# Point mutations in an antibody Fv against a VapC45 PIN-like protein

The target was the VapC45 PIN-like domain-containing protein from Pseudomonadota: MKAQIDENLPPALARAIDAIAGTDEHEVFHVREFVMPGTTDLELFDAATQRGIRVHVTQDHHHRKPAEREAIARLGLTVFVLAKGWSTFNHYERAARLLEWWPKMMQQAELVQPGAMFRVPHARASGGRLTQIKVSR

The starting Fv comprised a heavy (VH) and a light (VL) variable domain: VH: QVQLQQWGAGLLKPSETLSLTCAVYGGFGKRYSYSWIRQPPGKGLEWIGEISPDGSTNYNPSLKSRVTMSVDTSKNQFSLKVSSVTAADTAVYFCARSHAGFKPLPVWGKGTTVTVSS VL: QSVLTQPPSASGTPGQRVSISCSGSSSNIGSSDVWWYQQLPGTAPKLLILNDEFRPSGVPDRFSGSKSGTSASLAISGLRSEDEADYYCAAYDKSLKAVVFGTGTKVTVL

In silico complex, binder last:
């Protein structure tokens, strides 16, 4: 599974996850490896899918523009949104917690119909649940 | 795109060893875990155990003393042996694949009927 | 000796909603994700719901799952004749260190 970490999260986080997830044959990139600052989310999503990326991880988006939601669905991306509580972690705590969640996120993305968005709670993976972010029309 | 094809002897006498093999097409690797499940006639599902490509196993405690699983990574195959069978081991046996660490079992073989004569 | 208990049967007419309960304990449903399987007659089980509430690709949205405490539920809305099957819940049991299946529920479409 190929995944990317959004610009609102640090590139070092992507490298940390990639180093461990590679054991399970997952690859993790940061969006700055592919696109310049100021690239629109629509352009970013198009570029991601051309590279075989099916997963996008971002921090604390409560809503997206309708065109962006349509693009996520059309392009078959699975989006994980880290809940607000993740902003209370230092960089070590955030990396450790995201590694804990990573296998469950990859399972979710592989098995569930693409084009959906899920919230990752500020909880341990063993006791926490992914929740689907509903898209209004 | 992923398929499991299973085979093995379908008719056994008591005390014999049940031996089944499952071949994986379209995705075999370290990120997966491979399971065996059985279903006696007219009854529910029973998880027998699982094996990883590195050969590590986890067996149902109720069957552990009689069960051996193995993997052949060169052939993308995994196998089940159940020793000292009795009529209680008569069932349809399924192989399945899941992600390592989480066991929703999204991919199943078609099943092999095993009958142990009385 | 079953760890996860389901009603043995459930029935409805086409278009009705049918719900199937799955009762467990803190060592399984209370601490682990719940999965649901559909088994049509003479076939292998098919993963119907993963991780309490999510549908795999290709599963109709009339199937839904939920969990509360040590119990889970599968609901089939808009019941169809092709939904006539056996349904099983499953979860990992941390005390047994094993996957456990529910006792199974036969759904009949009247």
């Amino acid at each position: 599974m190929k995944a990317q970490i959004d610009e609102n999260l640090p590139p070092a986080l992507a490298r940390a996850i990639d180093a461990i997830a590679g054991t399970d044959e997952h690859e993790v990139f940061h969006v700055r490896e592919f696109v310049m600052p100021g690239t629109t989310d629509l352009e970013l999503f198009d570029a991601a899918t051309q590279r075989g990326i099916r997963v996008h991880v971002t921090q604390d988006h409560h809503h997206r523009k309708p065109a962006e939601r349509e693009a996520i669905a059309r392009l078959g991306l699975t989006v994980f949104v880290l809940a607000k509580g993740w902003s209370t972690f230092n960089h070590y705590e955030r990396a450790a917690r995201l590694l804990e969640w990573w296998p469950k996120m990859m399972q979710q993305a592989e098995l569930v119909q693409p084009g959906a968005m899920f919230r990752v709670p500020h909880a341990r993976a063993s006791g926490g649940r992914l929740t689907q972010i509903k898209v209004s029309r | 795109q992923v398929q499991l094809q299973q085979w093995g002897a379908g008719l056994l006498k008591p005390s014999e060893t049940l031996s089944l093999t499952c071949a994986v097409y379209g995705g075999f690797g370290k990120r997966y875990s491979y399971s065996w499940i059985r279903q006696p006639p007219g009854k529910g599902l029973e998880w027998i155990g699982e094996i990883s490509p590195d050969g590590s196993t986890n067996y149902n405690p109720s069957l552990k003393s009689r069960v051996t699983m193995s993997v052949d990574t060169s052939k993308n195959q995994f196998s089940l042996k159940v020793s000292s069978v009795t009529a209680a081991d008569t069932a349809v046996y399924f192989c399945a694949r899941s992600h390592a660490g989480f066991k929703p079992l999204p991919v199943w073989g078609k099943g092999t009927t095993v009958t142990v004569s009385s | 000796q079953s760890v996860l208990t389901q009603p043995p049967s459930a029935s409805g007419t086409p278009g009705q909603r049918v719900s199937i309960s799955c009762s467990g304990s803190s060592s399984n449903i209370g601490s682990s994700d719940v999965w649901w399987y559909q088994q049509l007659p003479g076939t292998a089980p098919k993963l119907l719901i993963l991780n309490d509430e999510f549908r795999p690709s290709g599963v109709p949205d009339r199937f839904s799952g939920s969990k509360s405490g040590t119990s889970a539920s599968l609901a089939i809305s808009g019941l169809r004749s092709e939904d006539e099957a056996d349904y099983y819940c499953a979860a990992y049991d941390k005390s047994l260190k094993a996957v456990v299946f529910g006792t199974g529920t036969k759904v009949t479409v009247l």

The site centered on a helical stretch of the target from Pro103 to Leu111, which mixes charged, amide and nonpolar side chains. It also included residues between Ile20 and His26, and strand and loop positions such as Gln113, Phe118, Arg129 and Leu130. Numbering is sequential along each chain, and antibody residues are marked VH or VL.

All structures and effects on binding were computed, and none has been tested by experiment. Each design added one mutation to the reference, meaning the best design so far. The first reference was the starting Fv, which could not be placed reliably on the target.

## VH tyrosine 32 to arginine

The first design changed tyrosine 32 to arginine in CDR-H1, where no contacts could yet be assigned. The mutation was computed to be unfavorable. The binding mode remained uncertain, leaving no structural explanation.

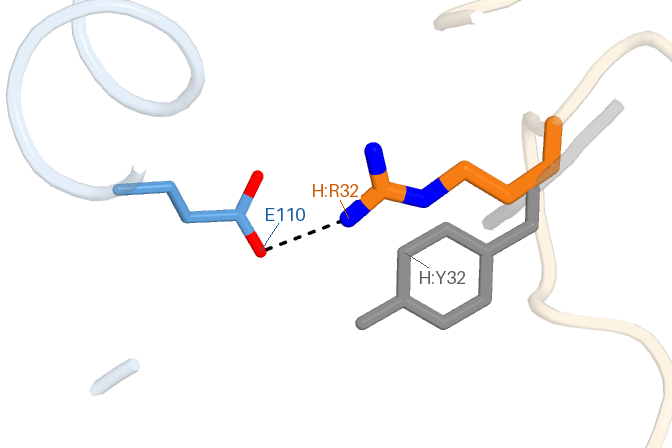
VH tyrosine 32 (gray, old) to arginine (orange, new), with target Glu110 in blue. The close-ups each come from a single predicted structure, whose polar contacts are dashed; the text goes by what most predictions agree on, which may be fewer bonds.

## VL asparagine 51 to aspartate

Mutating asparagine 51 to aspartate added a negative charge at a CDR-L2 position whose partners were undefined. The computed effect was unfavorable, and the Fv still lacked a dependable orientation.

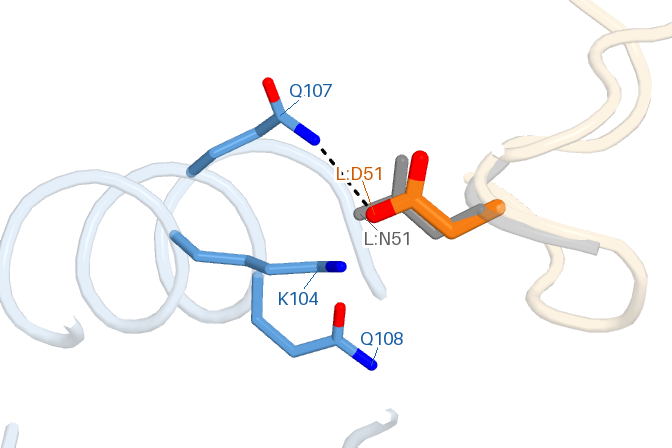
VL asparagine 51 to aspartate, with target Lys104, Gln107 and Gln108.

## VL phenylalanine 54 to asparagine

Also in CDR-L2, phenylalanine 54 to asparagine exchanged an aromatic ring, its contacts unknown, for a small amide. This was computed to be unfavorable. Neither model was reliable enough to show why, and the starting Fv remained the reference.

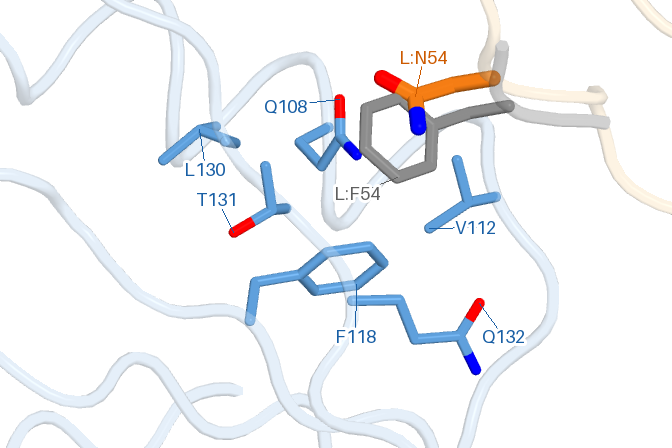
VL phenylalanine 54 to asparagine, with target residues including Gln108, Phe118 and Leu130.

## VL aspartate 52 to glutamine

Aspartate 52 to glutamine replaced a CDR-L2 acid, likewise without assignable contacts, with a longer, neutral side chain. The change was computed to be favorable, and this design became the reference.

The complex could now be modeled with confidence, and VL Gln52 lay against target Arg129. An acid might seem the natural partner for arginine, but VL Glu53 already supplied one next door. Glutamine may have offered better reach while relieving a crowding of negative charge.

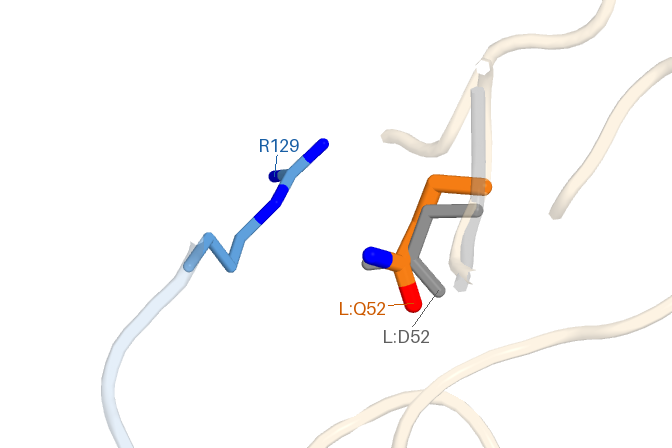
VL aspartate 52 to glutamine, with target Arg129.

## VH proline 104 to asparagine

Proline 104 in CDR-H3, which rested against target Gln107, was mutated to asparagine. The computed effect was about neutral, so the reference stood. Asparagine formed a hydrogen bond to the same glutamine, a gain perhaps offset by the loss of proline's rigidity.

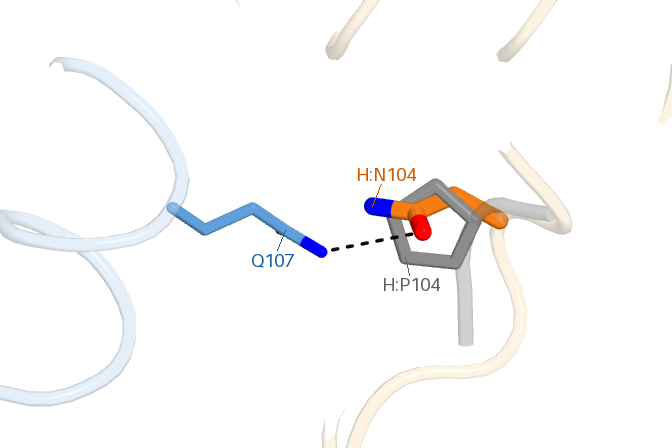
VH proline 104 to asparagine, with target Gln107.

## VH arginine 97 to glutamate

Arginine 97 to glutamate reversed a charge at the base of CDR-H3, where the arginine only grazed target Glu110. It was computed to be strongly unfavorable. The Fv lost its well-defined placement, possibly because the two glutamates repelled each other or because arginine had supported the loop.

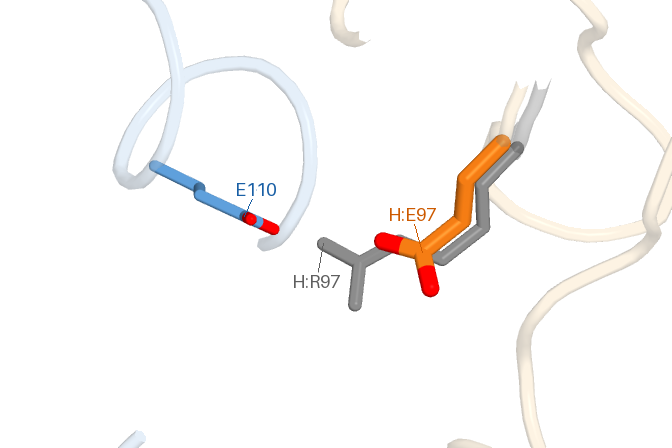
VH arginine 97 to glutamate, with target Glu110.

## VL asparagine 51 to glutamine

In the reference, VL Asn51 made marginal contact with target Lys104, Gln107 and Gln108. Lengthening it by a methylene group, to glutamine, was computed to be strongly unfavorable. No trustworthy complex emerged. Since the amide was preserved, the result suggested a restriction on length or geometry.

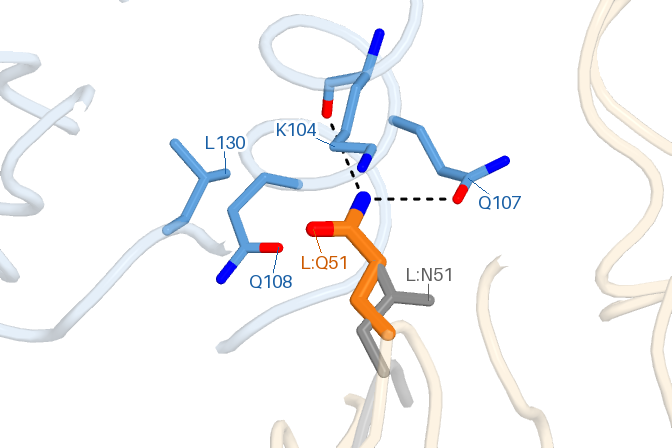
VL asparagine 51 to glutamine, with target Lys104, Gln107, Gln108 and Leu130.

## VL phenylalanine 54 to tryptophan

Phenylalanine 54 to tryptophan enlarged a ring that sat against target Gln108, Phe118 and Leu130. The computed outcome was strongly unfavorable, and the binding mode became uncertain. The bulkier indole may not have fitted the space that held the phenyl ring.

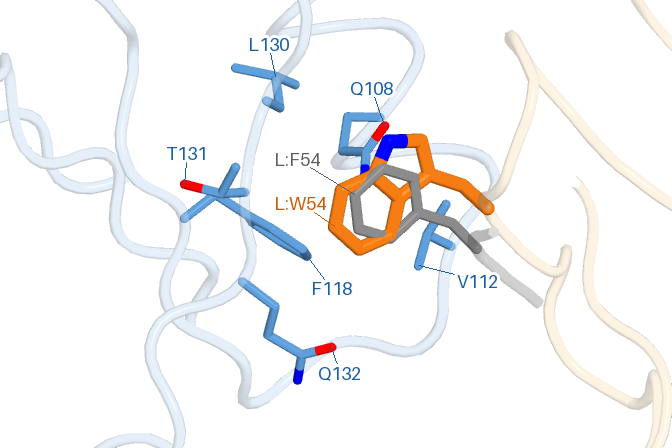
VL phenylalanine 54 to tryptophan, with target residues including Gln108, Phe118 and Leu130.

## VL asparagine 51 to glutamate

Asparagine 51 to glutamate added both length and charge to the residue that brushed target Lys104, Gln107 and Gln108. This design was computed to be strongly unfavorable and could not be positioned reliably. With aspartate and glutamine also disfavored, the position appeared to need a short, neutral side chain despite the nearby lysine.

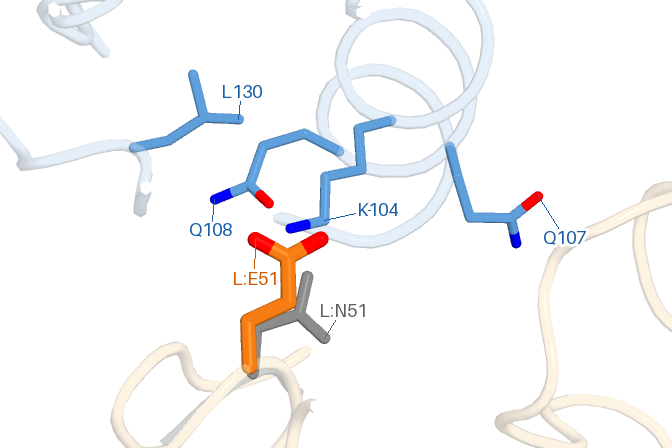
VL asparagine 51 to glutamate, with target Lys104, Gln107, Gln108 and Leu130.

## VL leucine 50 to phenylalanine

Framework leucine 50, in contact with target Gln108 and Leu111, was changed to phenylalanine. Predicted binding was essentially unchanged, and leucine was kept. The ring retained those partners and reached target Val112, but VL Ser57 lost its hydrogen bond to the backbone of target Gln113. Gain and loss may have canceled.

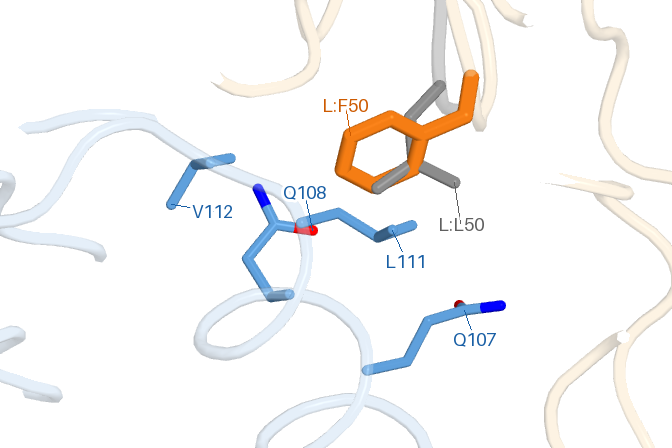
VL leucine 50 to phenylalanine, with target Gln107, Gln108, Leu111 and Val112.

## VH arginine 31 to leucine

Arginine 31 to leucine removed a CDR-H1 charge that lay against target Asp24. The mutation was computed to be strongly favorable and joined VL Gln52 in a new reference.

Leucine nestled against target Ala21, Thr23 and His26. Its neighbor, VH Lys30, gained contact with target Ala21 and hydrogen bonds to the backbone of target Ile20 and Gly22. A compact nonpolar side chain probably let the loop settle more closely, so that the benefit extended beyond the mutated residue.

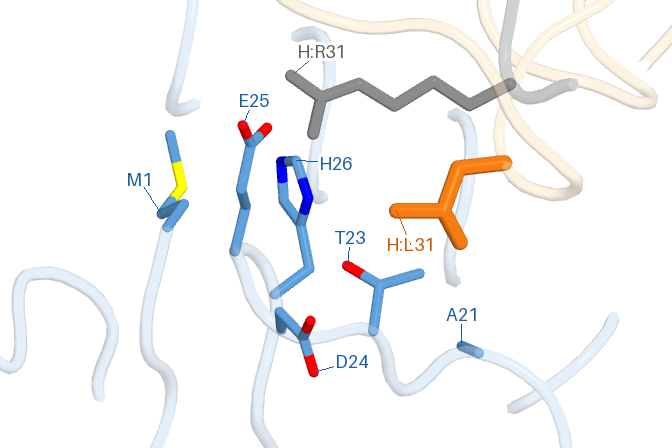
VH arginine 31 to leucine, with target residues including Ala21, Thr23, Asp24 and His26.

## VH proline 104 to asparagine alongside VH Leu31

Proline 104 to asparagine was repeated in the updated reference, where the proline still touched target Gln107. Here it was computed to be unfavorable.

Asparagine again hydrogen-bonded to target Gln107, and VH Leu31 picked up target Asp24. However, VH Lys30 lost its interactions with target Ile20, Ala21 and Gly22. Removing proline may have shifted the fit at the expense of CDR-H1 contacts that the earlier reference had never possessed.

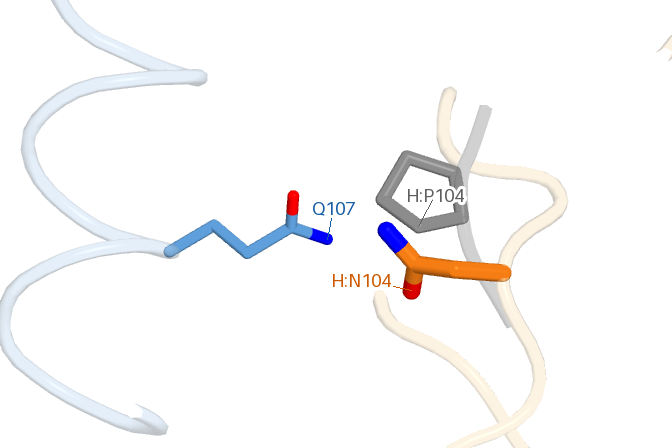
VH proline 104 to asparagine, shown with target Gln107.

## VL aspartate 33 to glycine

Aspartate 33 in CDR-L1 formed a salt bridge with target Lys104. Its mutation to glycine was computed to be strongly unfavorable, and the complex was no longer well defined. The charge pair was probably an anchor, although glycine's flexibility could also have unsettled the loop.

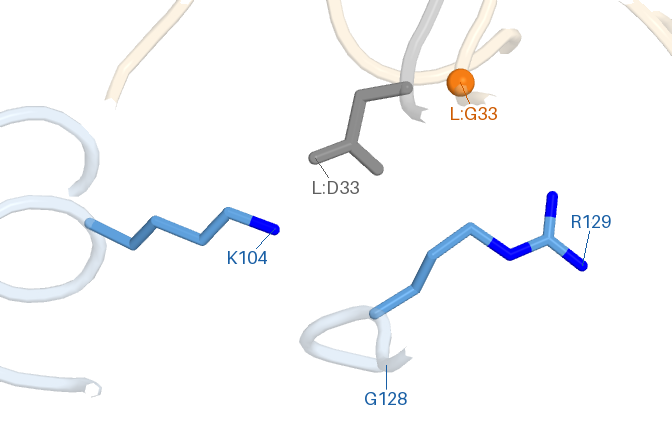
VL aspartate 33 to glycine, with target Lys104, Gly128 and Arg129.

## VH phenylalanine 102 to leucine

Phenylalanine 102 to leucine trimmed a CDR-H3 side chain that leaned on target Lys104 and Gln107. The computed effect was favorable, and the mutation was carried into the reference.

Leucine kept both partners and added target Pro103, suggesting that a branched side chain followed the helix surface better than a flat ring. The design advanced even though contacts disappeared between VH Lys30 and target Ala21, and between VH His99 and target Met106.

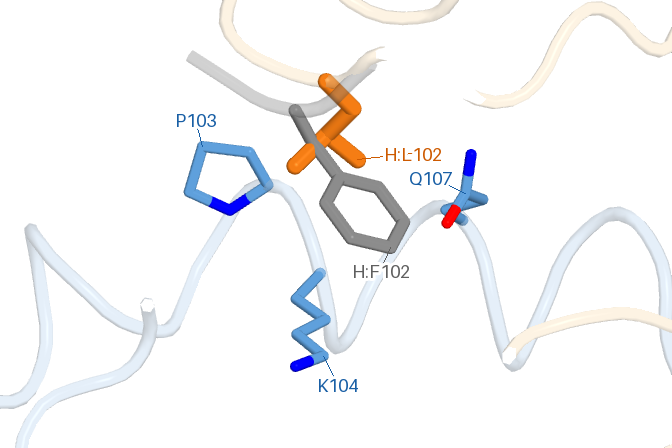
VH phenylalanine 102 to leucine, with target Pro103, Lys104 and Gln107.

## VL leucine 50 to asparagine

Leucine 50, now lying against target Gln107 and Leu111, was mutated to asparagine. This was computed to be unfavorable.

Asparagine still touched target Leu111 and hydrogen-bonded to target Gln108, while VH Lys30 and VH His99 gained contacts. VL Ser57, however, lost a hydrogen bond to the backbone of target Leu111. Because phenylalanine had been tolerated, the position probably preferred a nonpolar group: burying an amide costs interactions with water that new contacts may not repay.

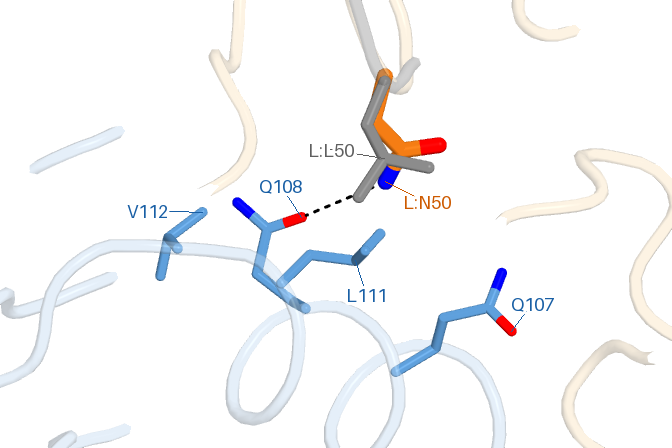
VL leucine 50 to asparagine, with target Gln107, Gln108, Leu111 and Val112.

## VH leucine 31 to asparagine

Leucine 31 to asparagine put a polar group of similar size where leucine met target Thr23 and His26. The computed result was unfavorable. Asparagine contacted target Asp24, as arginine had, and VH Lys30 lost its hold on target Ile20, Gly22 and Thr23. Nonpolar character, more than compactness alone, therefore seemed to seat this loop.

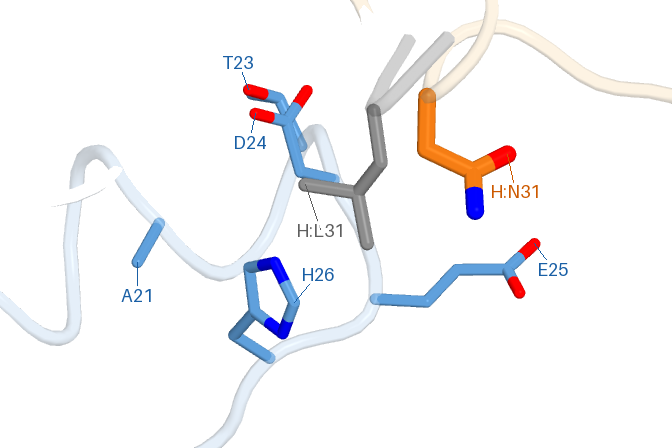
VH leucine 31 to asparagine, with target residues including Thr23, Asp24 and His26.

## VL phenylalanine 54 to leucine

Phenylalanine 54 to leucine substituted a smaller nonpolar group for the ring touching target Gln108, Phe118 and Leu130. It was computed to be strongly unfavorable.

Leucine contacted target Gln108 and Val112 but missed Phe118 and Leu130, and VH Leu31 parted from target Thr23. Together with the asparagine and tryptophan results, this implied a need for an aromatic ring of phenylalanine's size.

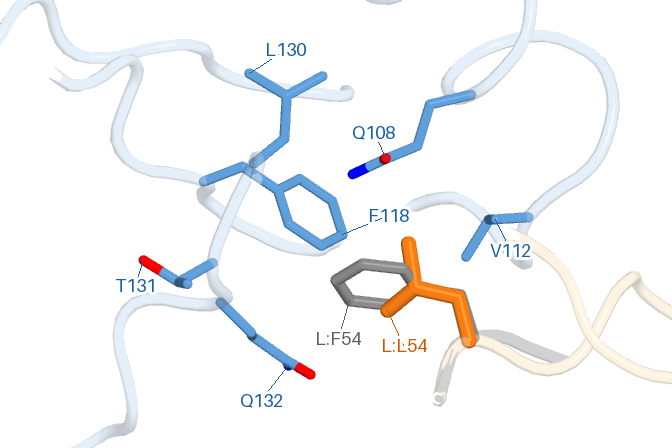
VL phenylalanine 54 to leucine, with target residues including Gln108, Val112, Phe118 and Leu130.

## VH Leu31, VH Leu102 and VL Gln52 together

The best design overall had this sequence: VH: QVQLQQWGAGLLKPSETLSLTCAVYGGFGKLYSYSWIRQPPGKGLEWIGEISPDGSTNYNPSLKSRVTMSVDTSKNQFSLKVSSVTAADTAVYFCARSHAGLKPLPVWGKGTTVTVSS VL: QSVLTQPPSASGTPGQRVSISCSGSSSNIGSSDVWWYQQLPGTAPKLLILNQEFRPSGVPDRFSGSKSGTSASLAISGLRSEDEADYYCAAYDKSLKAVVFGTGTKVTVL

It combined VH arginine 31 to leucine, VH phenylalanine 102 to leucine and VL aspartate 52 to glutamine. Relative to the start, the combination was computed to be strongly favorable, with a confidently modeled interface.

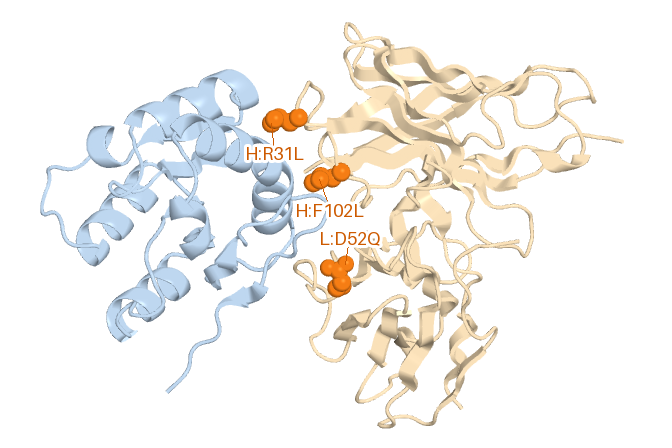
The final complex, with the target pale blue, the Fv pale orange and the mutated side chains as orange spheres.

## What the target wants from a binder

Along the target helix, the predictions favored nonpolar packing beside a charge pair. VH Leu102 covered target Pro103, Lys104 and Gln107, VH Pro106 and VL Leu50 met target Leu111, and VL Asp33 formed a salt bridge with target Lys104. In CDR-H1 they favored a nonpolar VH Leu31 against target Thr23 and His26, with VH Lys30 hydrogen-bonding to the target backbone.

In CDR-L2, the preferred arrangement set the ring of VL Phe54 against target Gln108, Phe118 and Leu130. Neutral VL Gln52 and acidic VL Glu53 shared target Arg129, while VL Ser57 hydrogen-bonded to the backbone of target Leu111 and Gln113.

The predictions argued against polar replacements for VH Leu31 or VL Leu50, resizing VL Phe54, removing the VL Asp33 side chain, and lengthening or acidifying VL Asn51. They also favored keeping VH Tyr32, VH Arg97 and VH Pro104, although only one alternative was tried for each.